Side-chain substitutions in a nanobody against a Thermocrinis DUF1641 protein

The target was a DUF1641 domain-containing protein from Thermocrinis. Its site was a helical surface on which hydrophobic side chains lay among polar and charged ones.

Target sequence: MTREYEFGLNLLNKIHEELEALSKVEDRKLAKELTQAVINPIIASAYQIKVGEGPHKDKLLGILFPLIRELRELQDLEKVRALAFELLQTLDGAKEEVSLKEEEKS

Starting nanobody (VHH) sequence: EVQLVESGGGLVKPGGSLRLSCAASGFTFSSYDMFWFRQAPGKEREFVSAISSAGSTDYADSVKGRFTISRDNAKNSLYLQMNSLRAEDTAVYYCVTVELTANDFVLYWGQGTLVTVSS

Co-folded model of the target and the binder:
């Protein structure tokens, strides 16, 4: 796992509560507010993950890229909810794999 | 076609201030999210700050409270006000924007401007 990848994960971890709210959002006004809170960290994290190396990199990018597009358009809240939920699940998996690799080194 | 040109870097003592500028051309500046990244000697490029097309701002923890990002859409310009500078802020600073393509995204980078914080 490279430092760029780790930094990208950290950016996403800082907006964990906002991502949880996005995964459940039904109100369009709230969705706009959440989008303003997360769009910059999501774009920056996608870059850091893209240029780095780490567990689930391709899956994370496959979620982040469509999520950026959906958040900029904000037309299909069901898709936003599904992508945000899948991102949270994938982040949990990535963190677990990092922990397993750390134990093997020790 | 996309051009980003940074300026304002230089040598400054710890605790000092600098203001970086980025002149943008070749795209509709007001419609794009803008970023500052930096690269310290021997390290990888890292996120510093962002400002969305709607004006929403974000900062890396290491610079929050000391740096301020801003934009002037009438002048096609991006700025980074850097206060309370520390030795660890020494880096080449890059102006960056992103374009979404069908199944990917492309980052456009300026040439960078060197900031050196030293006694």
């Amino acid at each position: 796992m490279t430092r760029e990848y780790e930094f990208g994960l950290n950016l996403l971890n800082k907006i964990h509560e906002e991502l949880e709210a996005l995964s459940k959002v039904e109100d369009r006004k709230l969705a706009k507010e959440l989008t303003q809170a997360v769009i910059n960290p999501i774009i920056a994290s996608a870059y850091q993950i893209k240029v780095g190396e780490g567990p689930h990199k391709d899956k994370l990018l496959g979620i982040l890229f469509p999520l950026i597009r959906e958040l900029r358009e904000l037309q299909d809240l069901e898709k936003v909810r599904a992508l945000a939920f899948e991102l949270l699940q994938t982040l949990d998996g990535a963190k677990e794999e990092v922990s397993l690799k750390e134990e093997e080194k020790s | 076609e996309v051009q980003l040109v940074e300026s304002g870097g230089g040598l400054v003592k710890p605790g000092g201030s600098l203001r970086l500028s980025c002149a943008a051309s070749g795209f509709t500046f007001s419609s794009y999210d803008m970023f500052w990244f930096r690269q310290a000697p021997g390290k990888e490029r890292e996120f510093v700050s962002a400002i969305s097309s709607a004006g929403s701002t974000d900062y890396a923890d290491s610079v929050k409270g000391r740096f301020t990002i801003s934009r002037d859409n009438a002048k096609n310009s991006l700025y980074l006000q850097m206060n309370s500078l520390r030795a660890e802020d020494t880096a080449v600073y890059y102006c960056v924007t992103v374009e979404l393509t069908a199944n990917d995204f492309v980052l456009y980078w300026g040439q960078g401007t060197l900031v050196t914080v030293s006694s």

All structures and binding outcomes were computational estimates, and none was measured. Residues are numbered sequentially along each chain, not by an antibody scheme. Each round made substitutions in the template, the best binder design up to that point.

Round 1 introduced F35E+D58M. Phe35 in CDR1 had rested on target Ile43, while Asp58 in CDR2 had hydrogen-bonded to target Asn40 and touched the adjoining Pro41. The variant was assessed and predicted to bind less well, so the template stayed. It could not be placed reliably on the target. A charge beside hydrophobic Ile43 may have been costly, but the two substitutions were not separated.

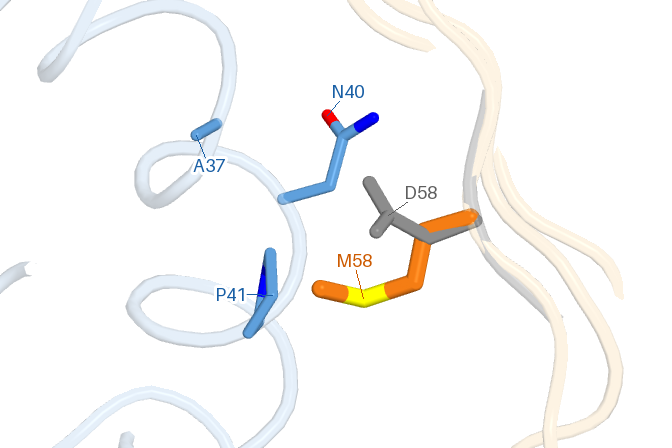
D58M laid onto the earlier design's pose, with the old side chain in gray, the new one in orange, and target Ala37, Asn40 and Pro41 in blue. Here and below, any dashes link polar atoms that lie close in one sampled model; the text counts only contacts that most of the models share.

Round 2 combined T57I+L107F. Thr57 in CDR2 had only grazed target Asn40, and Leu107 in CDR3 had lain against target Tyr47. The pair appeared beneficial to predicted binding and was carried forward. Ile57 remained peripheral, whereas Phe107 reached both Ile43 and Tyr47 of the target. Nearby, binder Leu100 gained contact with target Arg69, and binder Phe105 left Tyr47. A ring spanning two hydrophobic neighbours plausibly helped, although Ile57 may also have contributed.

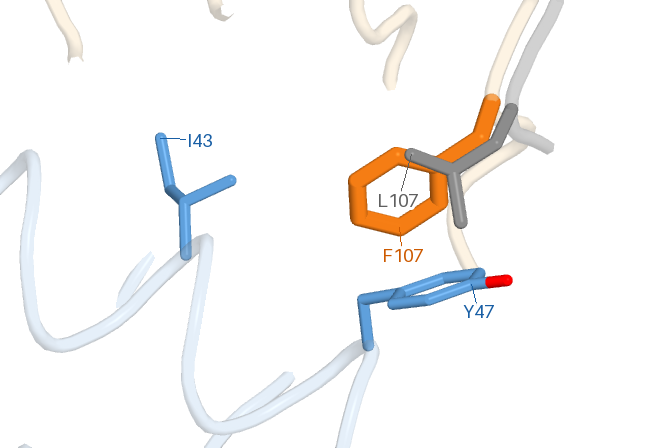
L107F beside target Ile43 and Tyr47.

Round 3 made F105L in CDR3, where the phenylalanine had contacted target Ala46, Phe65 and Ile68. This probably left the binder holding the target more tightly, as modelled, and the variant became the template. Leu105 kept Phe65 and Ile68, gave up Ala46 and formed a backbone hydrogen bond with target Lys50. The loop may have settled better in this template, though the contacts showed no inherent advantage for leucine.

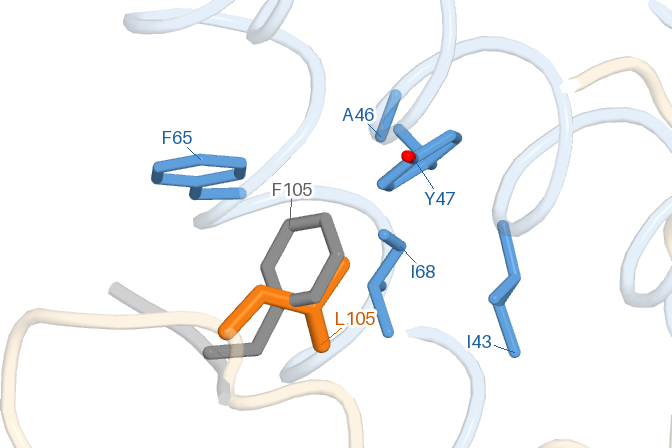
F105L among target Ile43, Ala46, Tyr47, Phe65 and Ile68.

Round 4 examined N103D, at a CDR3 residue that had scarcely reached target Arg69. The variant's computed binding was on par with that of the template, which was retained. Asp103 only brushed target Phe65, suggesting that the position was too peripheral for its charge to matter.

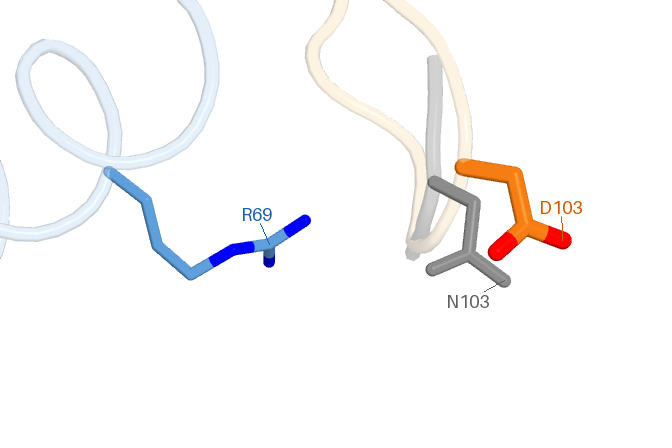
N103D near target Arg69.

Round 5 introduced D58Y, replacing the aspartate that had bonded to target Asn40 and lain against both it and Pro41. This form was predicted to grip the target far more tightly and became the template. Tyr58 rested on Pro41, while binder Asp33 gave up a salt bridge with target Arg72 and hydrogen-bonded to Asn40. Binder Arg45 also met target Tyr47, and binder Ser56 lost its bond to the backbone of target Gln36. Aromatic rings sit well against proline, so the gain may have reflected both that fit and the rearrangement around Asn40.

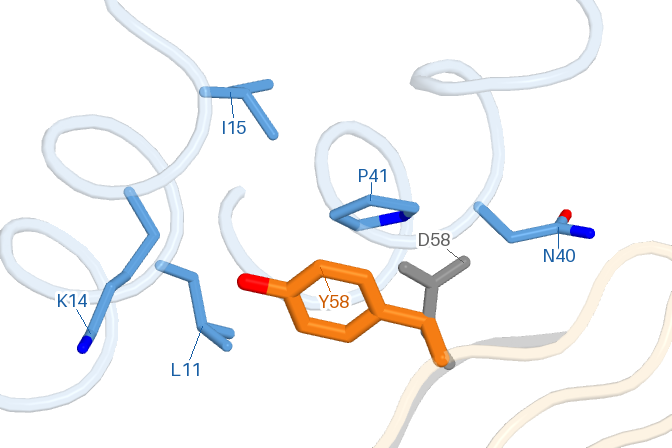
D58Y with target Leu11, Lys14, Ile15, Asn40 and Pro41.

Round 6 paired S52N+Y58I in CDR2. Ser52 had skirted target Gln36 and Asn40, and Tyr58 had covered target Pro41. The computed verdict was strongly detrimental, and the pair was dropped. Asn52 remained marginal and Ile58 still touched Pro41, so the contacts did not explain the loss. A branched chain may have been a poor substitute for the flat ring.

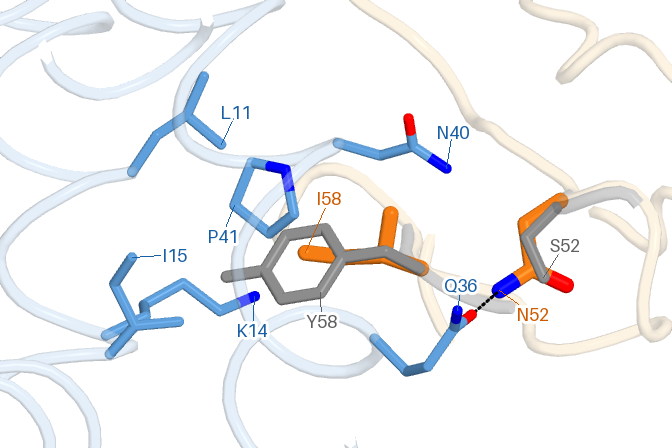
S52N+Y58I with target Leu11, Lys14, Ile15, Gln36, Asn40 and Pro41.

Round 7 made D33T in CDR1, where the aspartate had touched and hydrogen-bonded to target Asn40. It appeared highly detrimental to predicted binding and was not kept. No dependable model of the complex emerged. Threonine can form hydrogen bonds, but presumably lacked the reach or charge of the carboxylate.

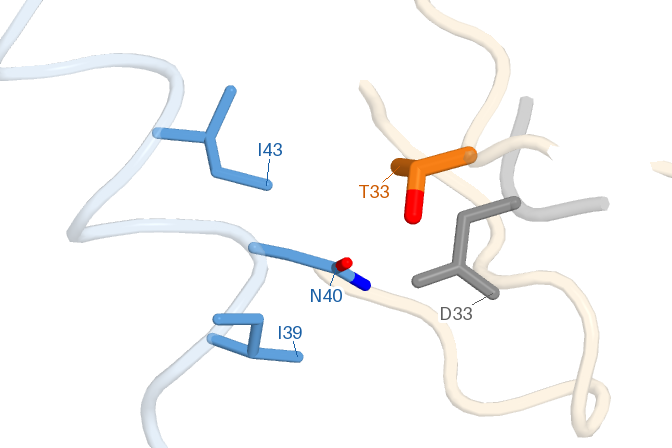
D33T near target Ile39, Asn40 and Ile43.

Round 8 tested I51L, at a CDR2 residue in only glancing contact with target Asn40. By prediction, it probably left the binder attached less tightly, and the template stood. Leu51 was equally peripheral. Elsewhere, binder Arg45 and Ala60 lost target Tyr47 and Phe7, respectively, while binder Phe37 met target Ala44 and binder Asp104 formed a salt bridge with target Lys50. The effect was perhaps indirect, through the nanobody's internal packing.

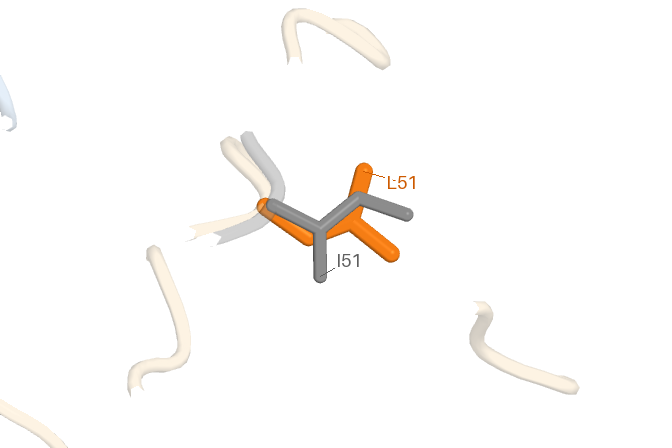
I51L, with no target residue close enough to be drawn.

Round 9 placed D33V at the binder aspartate bonded to target Asn40. Modelled binding was far weaker than that of the template, and the variant was discarded. Its position on the target was uncertain. Since both valine and the similarly shaped but polar threonine fared badly, the position seemed to need more than polarity alone.

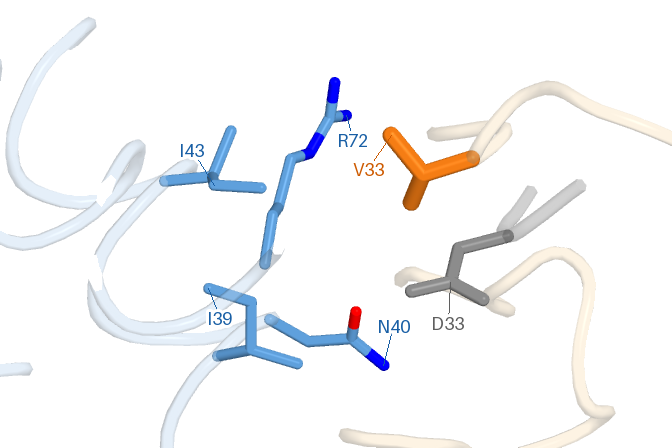
D33V near target Ile39, Asn40, Ile43 and Arg72.

Round 10 combined Y58D+L105M, at residues that had contacted target Pro41 and the target pair Phe65 and Ile68, respectively. This form was expected to grip far less tightly and was set aside. Met105 kept its partners, added target Ile43 and Ala46, and made a backbone hydrogen bond with target Lys50. Asp58 reclaimed target Asn40, and binder Asp33 returned to target Arg72. The reversal of round 5 was the likelier cause, and the broader contacts of methionine did not make up for it.

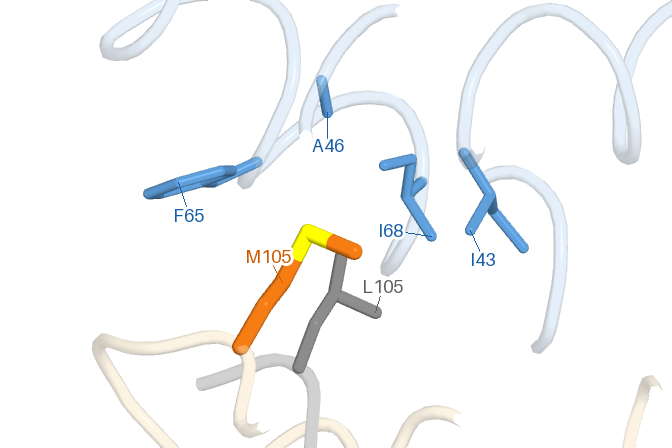
L105M among target Ile43, Ala46, Phe65 and Ile68.

Round 11 introduced F35L+I51V. Phe35 had lain across target Asn40 and Ile43, whereas Ile51 had hardly met Asn40. The pair was evaluated, predicted to be detrimental and left behind. Leu35 only grazed Ile43, Val51 stayed marginal, and binder Asp33 lost its bond to Asn40. The smaller residue at position 35 may have underfilled the interface, although round 8 had shown that position 51 was sensitive too.

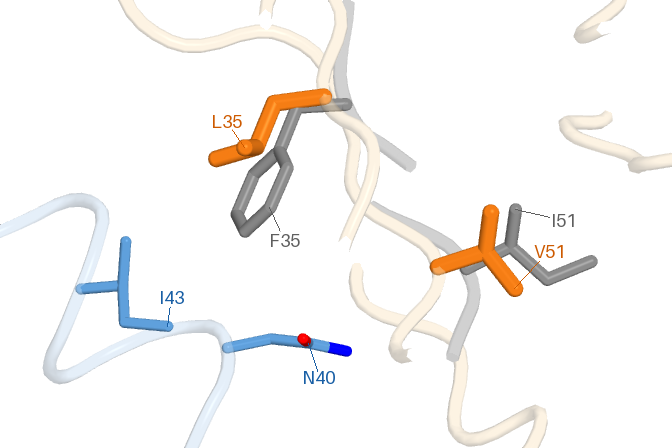
F35L+I51V with target Asn40 and Ile43.

Round 12 tested Y58S+V98D. Tyr58 had rested on target Pro41, and Val98 in CDR3 on target Ile43. Together they appeared inconsequential for predicted binding, so the template was unchanged. Ser58 hydrogen-bonded to target Asn40 in place of binder Asp33. Asp98 still touched Ile43, and both aspartates formed salt bridges with target Arg72. These polar contacts may have offset the missing ring, but neither substitution was tested alone.

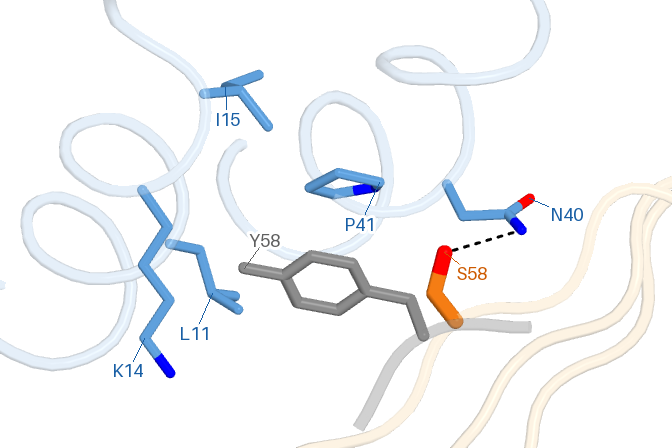
Y58S with target Leu11, Lys14, Ile15, Asn40 and Pro41.

Round 13 made D33H+Y58G, replacing the binder's partners for target Asn40 and Pro41. According to the models, this probably left binding much looser, and it was not adopted. His33 lay against target Ile39 and Ile43 without bonding to Asn40, which Gly58 scarcely reached. Binder Phe35 also left Asn40, and binder Leu100 left target Arg72. Removing the carboxylate and the ring together likely deprived this region of both polar and packing support.

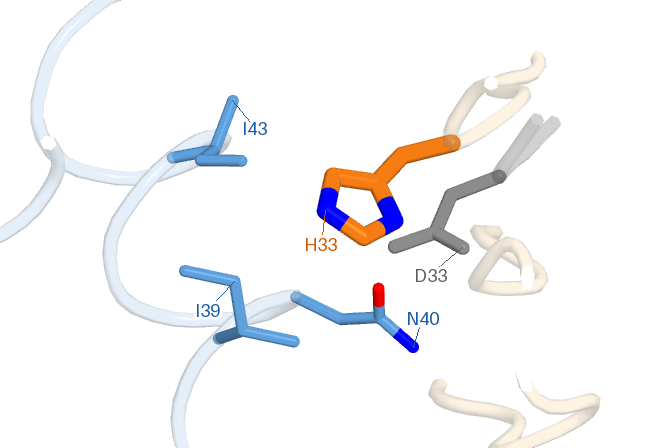
D33H beside target Ile39, Asn40 and Ile43.

Round 14 examined F107N, at the ring that had spanned target Ile43 and Tyr47. The variant's predicted binding was far weaker than that of the template, which remained in place. No reliable bound arrangement was found. A small polar amide was presumably unable to cover this hydrophobic surface.

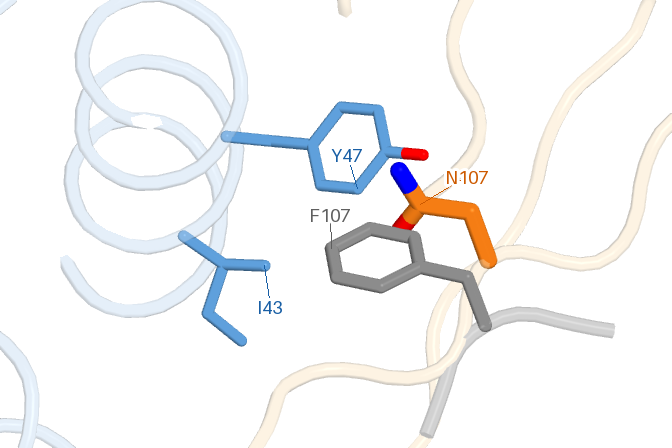
F107N near target Ile43 and Tyr47.

Round 15 paired Y58M+L100Y. Tyr58 had contacted target Pro41, and Leu100 in CDR3 had lain along target Arg69 and Arg72. This form was computed to grip far less tightly and was rejected. Met58 touched target Leu11 and Pro41. Tyr100 left Arg69, reached target Ile43 and Ile68, and hydrogen-bonded to Arg72. Binder Asp33, however, lost its bond to target Asn40, and binder Arg45 and Ala60 lost their packing. The new contacts may have come at the expense of the overall fit.

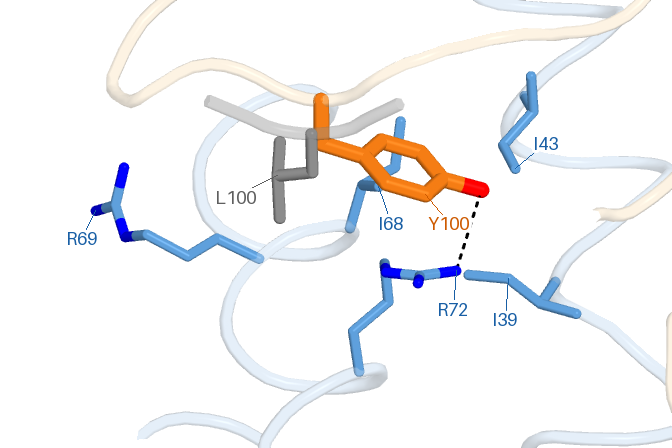
L100Y among target Ile39, Ile43, Ile68, Arg69 and Arg72.

Round 16 combined A102D+F107I in CDR3. Ala102 had made a backbone hydrogen bond with target Arg69, and Phe107 had bridged target Ile43 and Tyr47. The predicted verdict was strongly detrimental, and the template was kept. Asp102 lost that bond and formed no salt bridge in its place, Ile107 retained only Tyr47, and binder Asp33 and Phe35 withdrew from target Asn40. The result was consistent with a need for the ring at position 107, though Asp102 may have shared the blame.

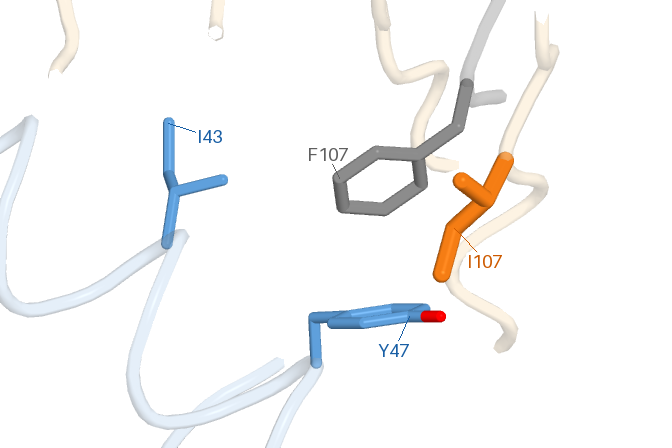
F107I beside target Ile43 and Tyr47.

Round 17 made L105F, where leucine had touched target Phe65 and Ile68. It appeared inconsequential for modelled binding, and leucine was retained. Phe105 contacted the same residues, while binder Ala60 lost target Phe7. The advantage of leucine in round 3 therefore seemed to depend on context, since that template had carried Asp58.

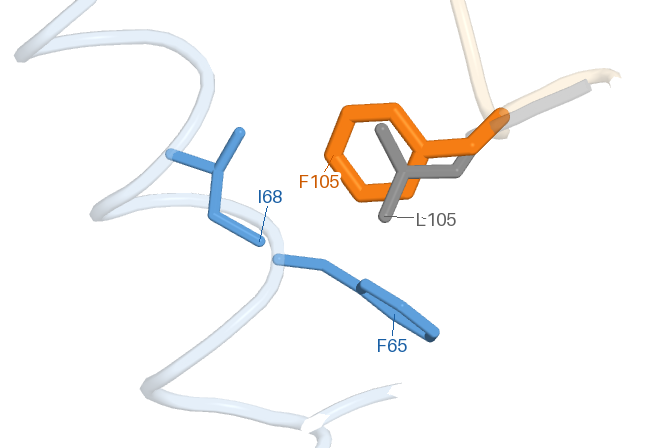
L105F beside target Phe65 and Ile68.

The best design overall was the template from round 5, which carried T57I+D58Y+F105L+L107F and was predicted to bind far better than the start, with a confidently modelled interface.

Its sequence: EVQLVESGGGLVKPGGSLRLSCAASGFTFSSYDMFWFRQAPGKEREFVSAISSAGSIYYADSVKGRFTISRDNAKNSLYLQMNSLRAEDTAVYYCVTVELTANDLVFYWGQGTLVTVSS

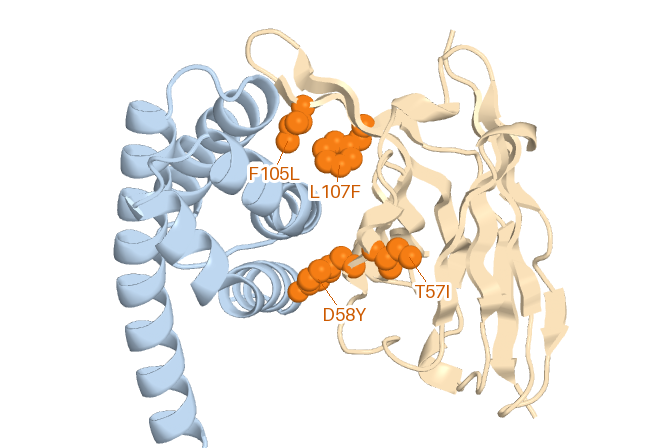
The whole final complex, with the target in pale blue, the binder in pale orange and the side chains that differ from the start as orange spheres.

Taken together, the predictions favored aromatic cover for target Pro41, Ile43 and Tyr47, supplied by binder Tyr58, Phe35 and Phe107, with binder Asp33 as the polar partner of target Asn40. Single substitutions supported Asp33, Tyr58 and Phe107, whereas the case for Phe35 rested on pairs. At binder position 105, either leucine or phenylalanine suited target Phe65 and Ile68 once Tyr58 was present. The predictions also favored keeping binder Ile51 and, less certainly, Leu100. Framework contacts, including binder Phe37 and Trp109 on target Tyr47 and binder Asp61 with target Lys14, completed the interface but were never varied. The changes to avoid were threonine or valine at position 33, smaller or polar side chains at 35 and 107, and loss of the ring at 58, which was tolerated only as serine alongside V98D.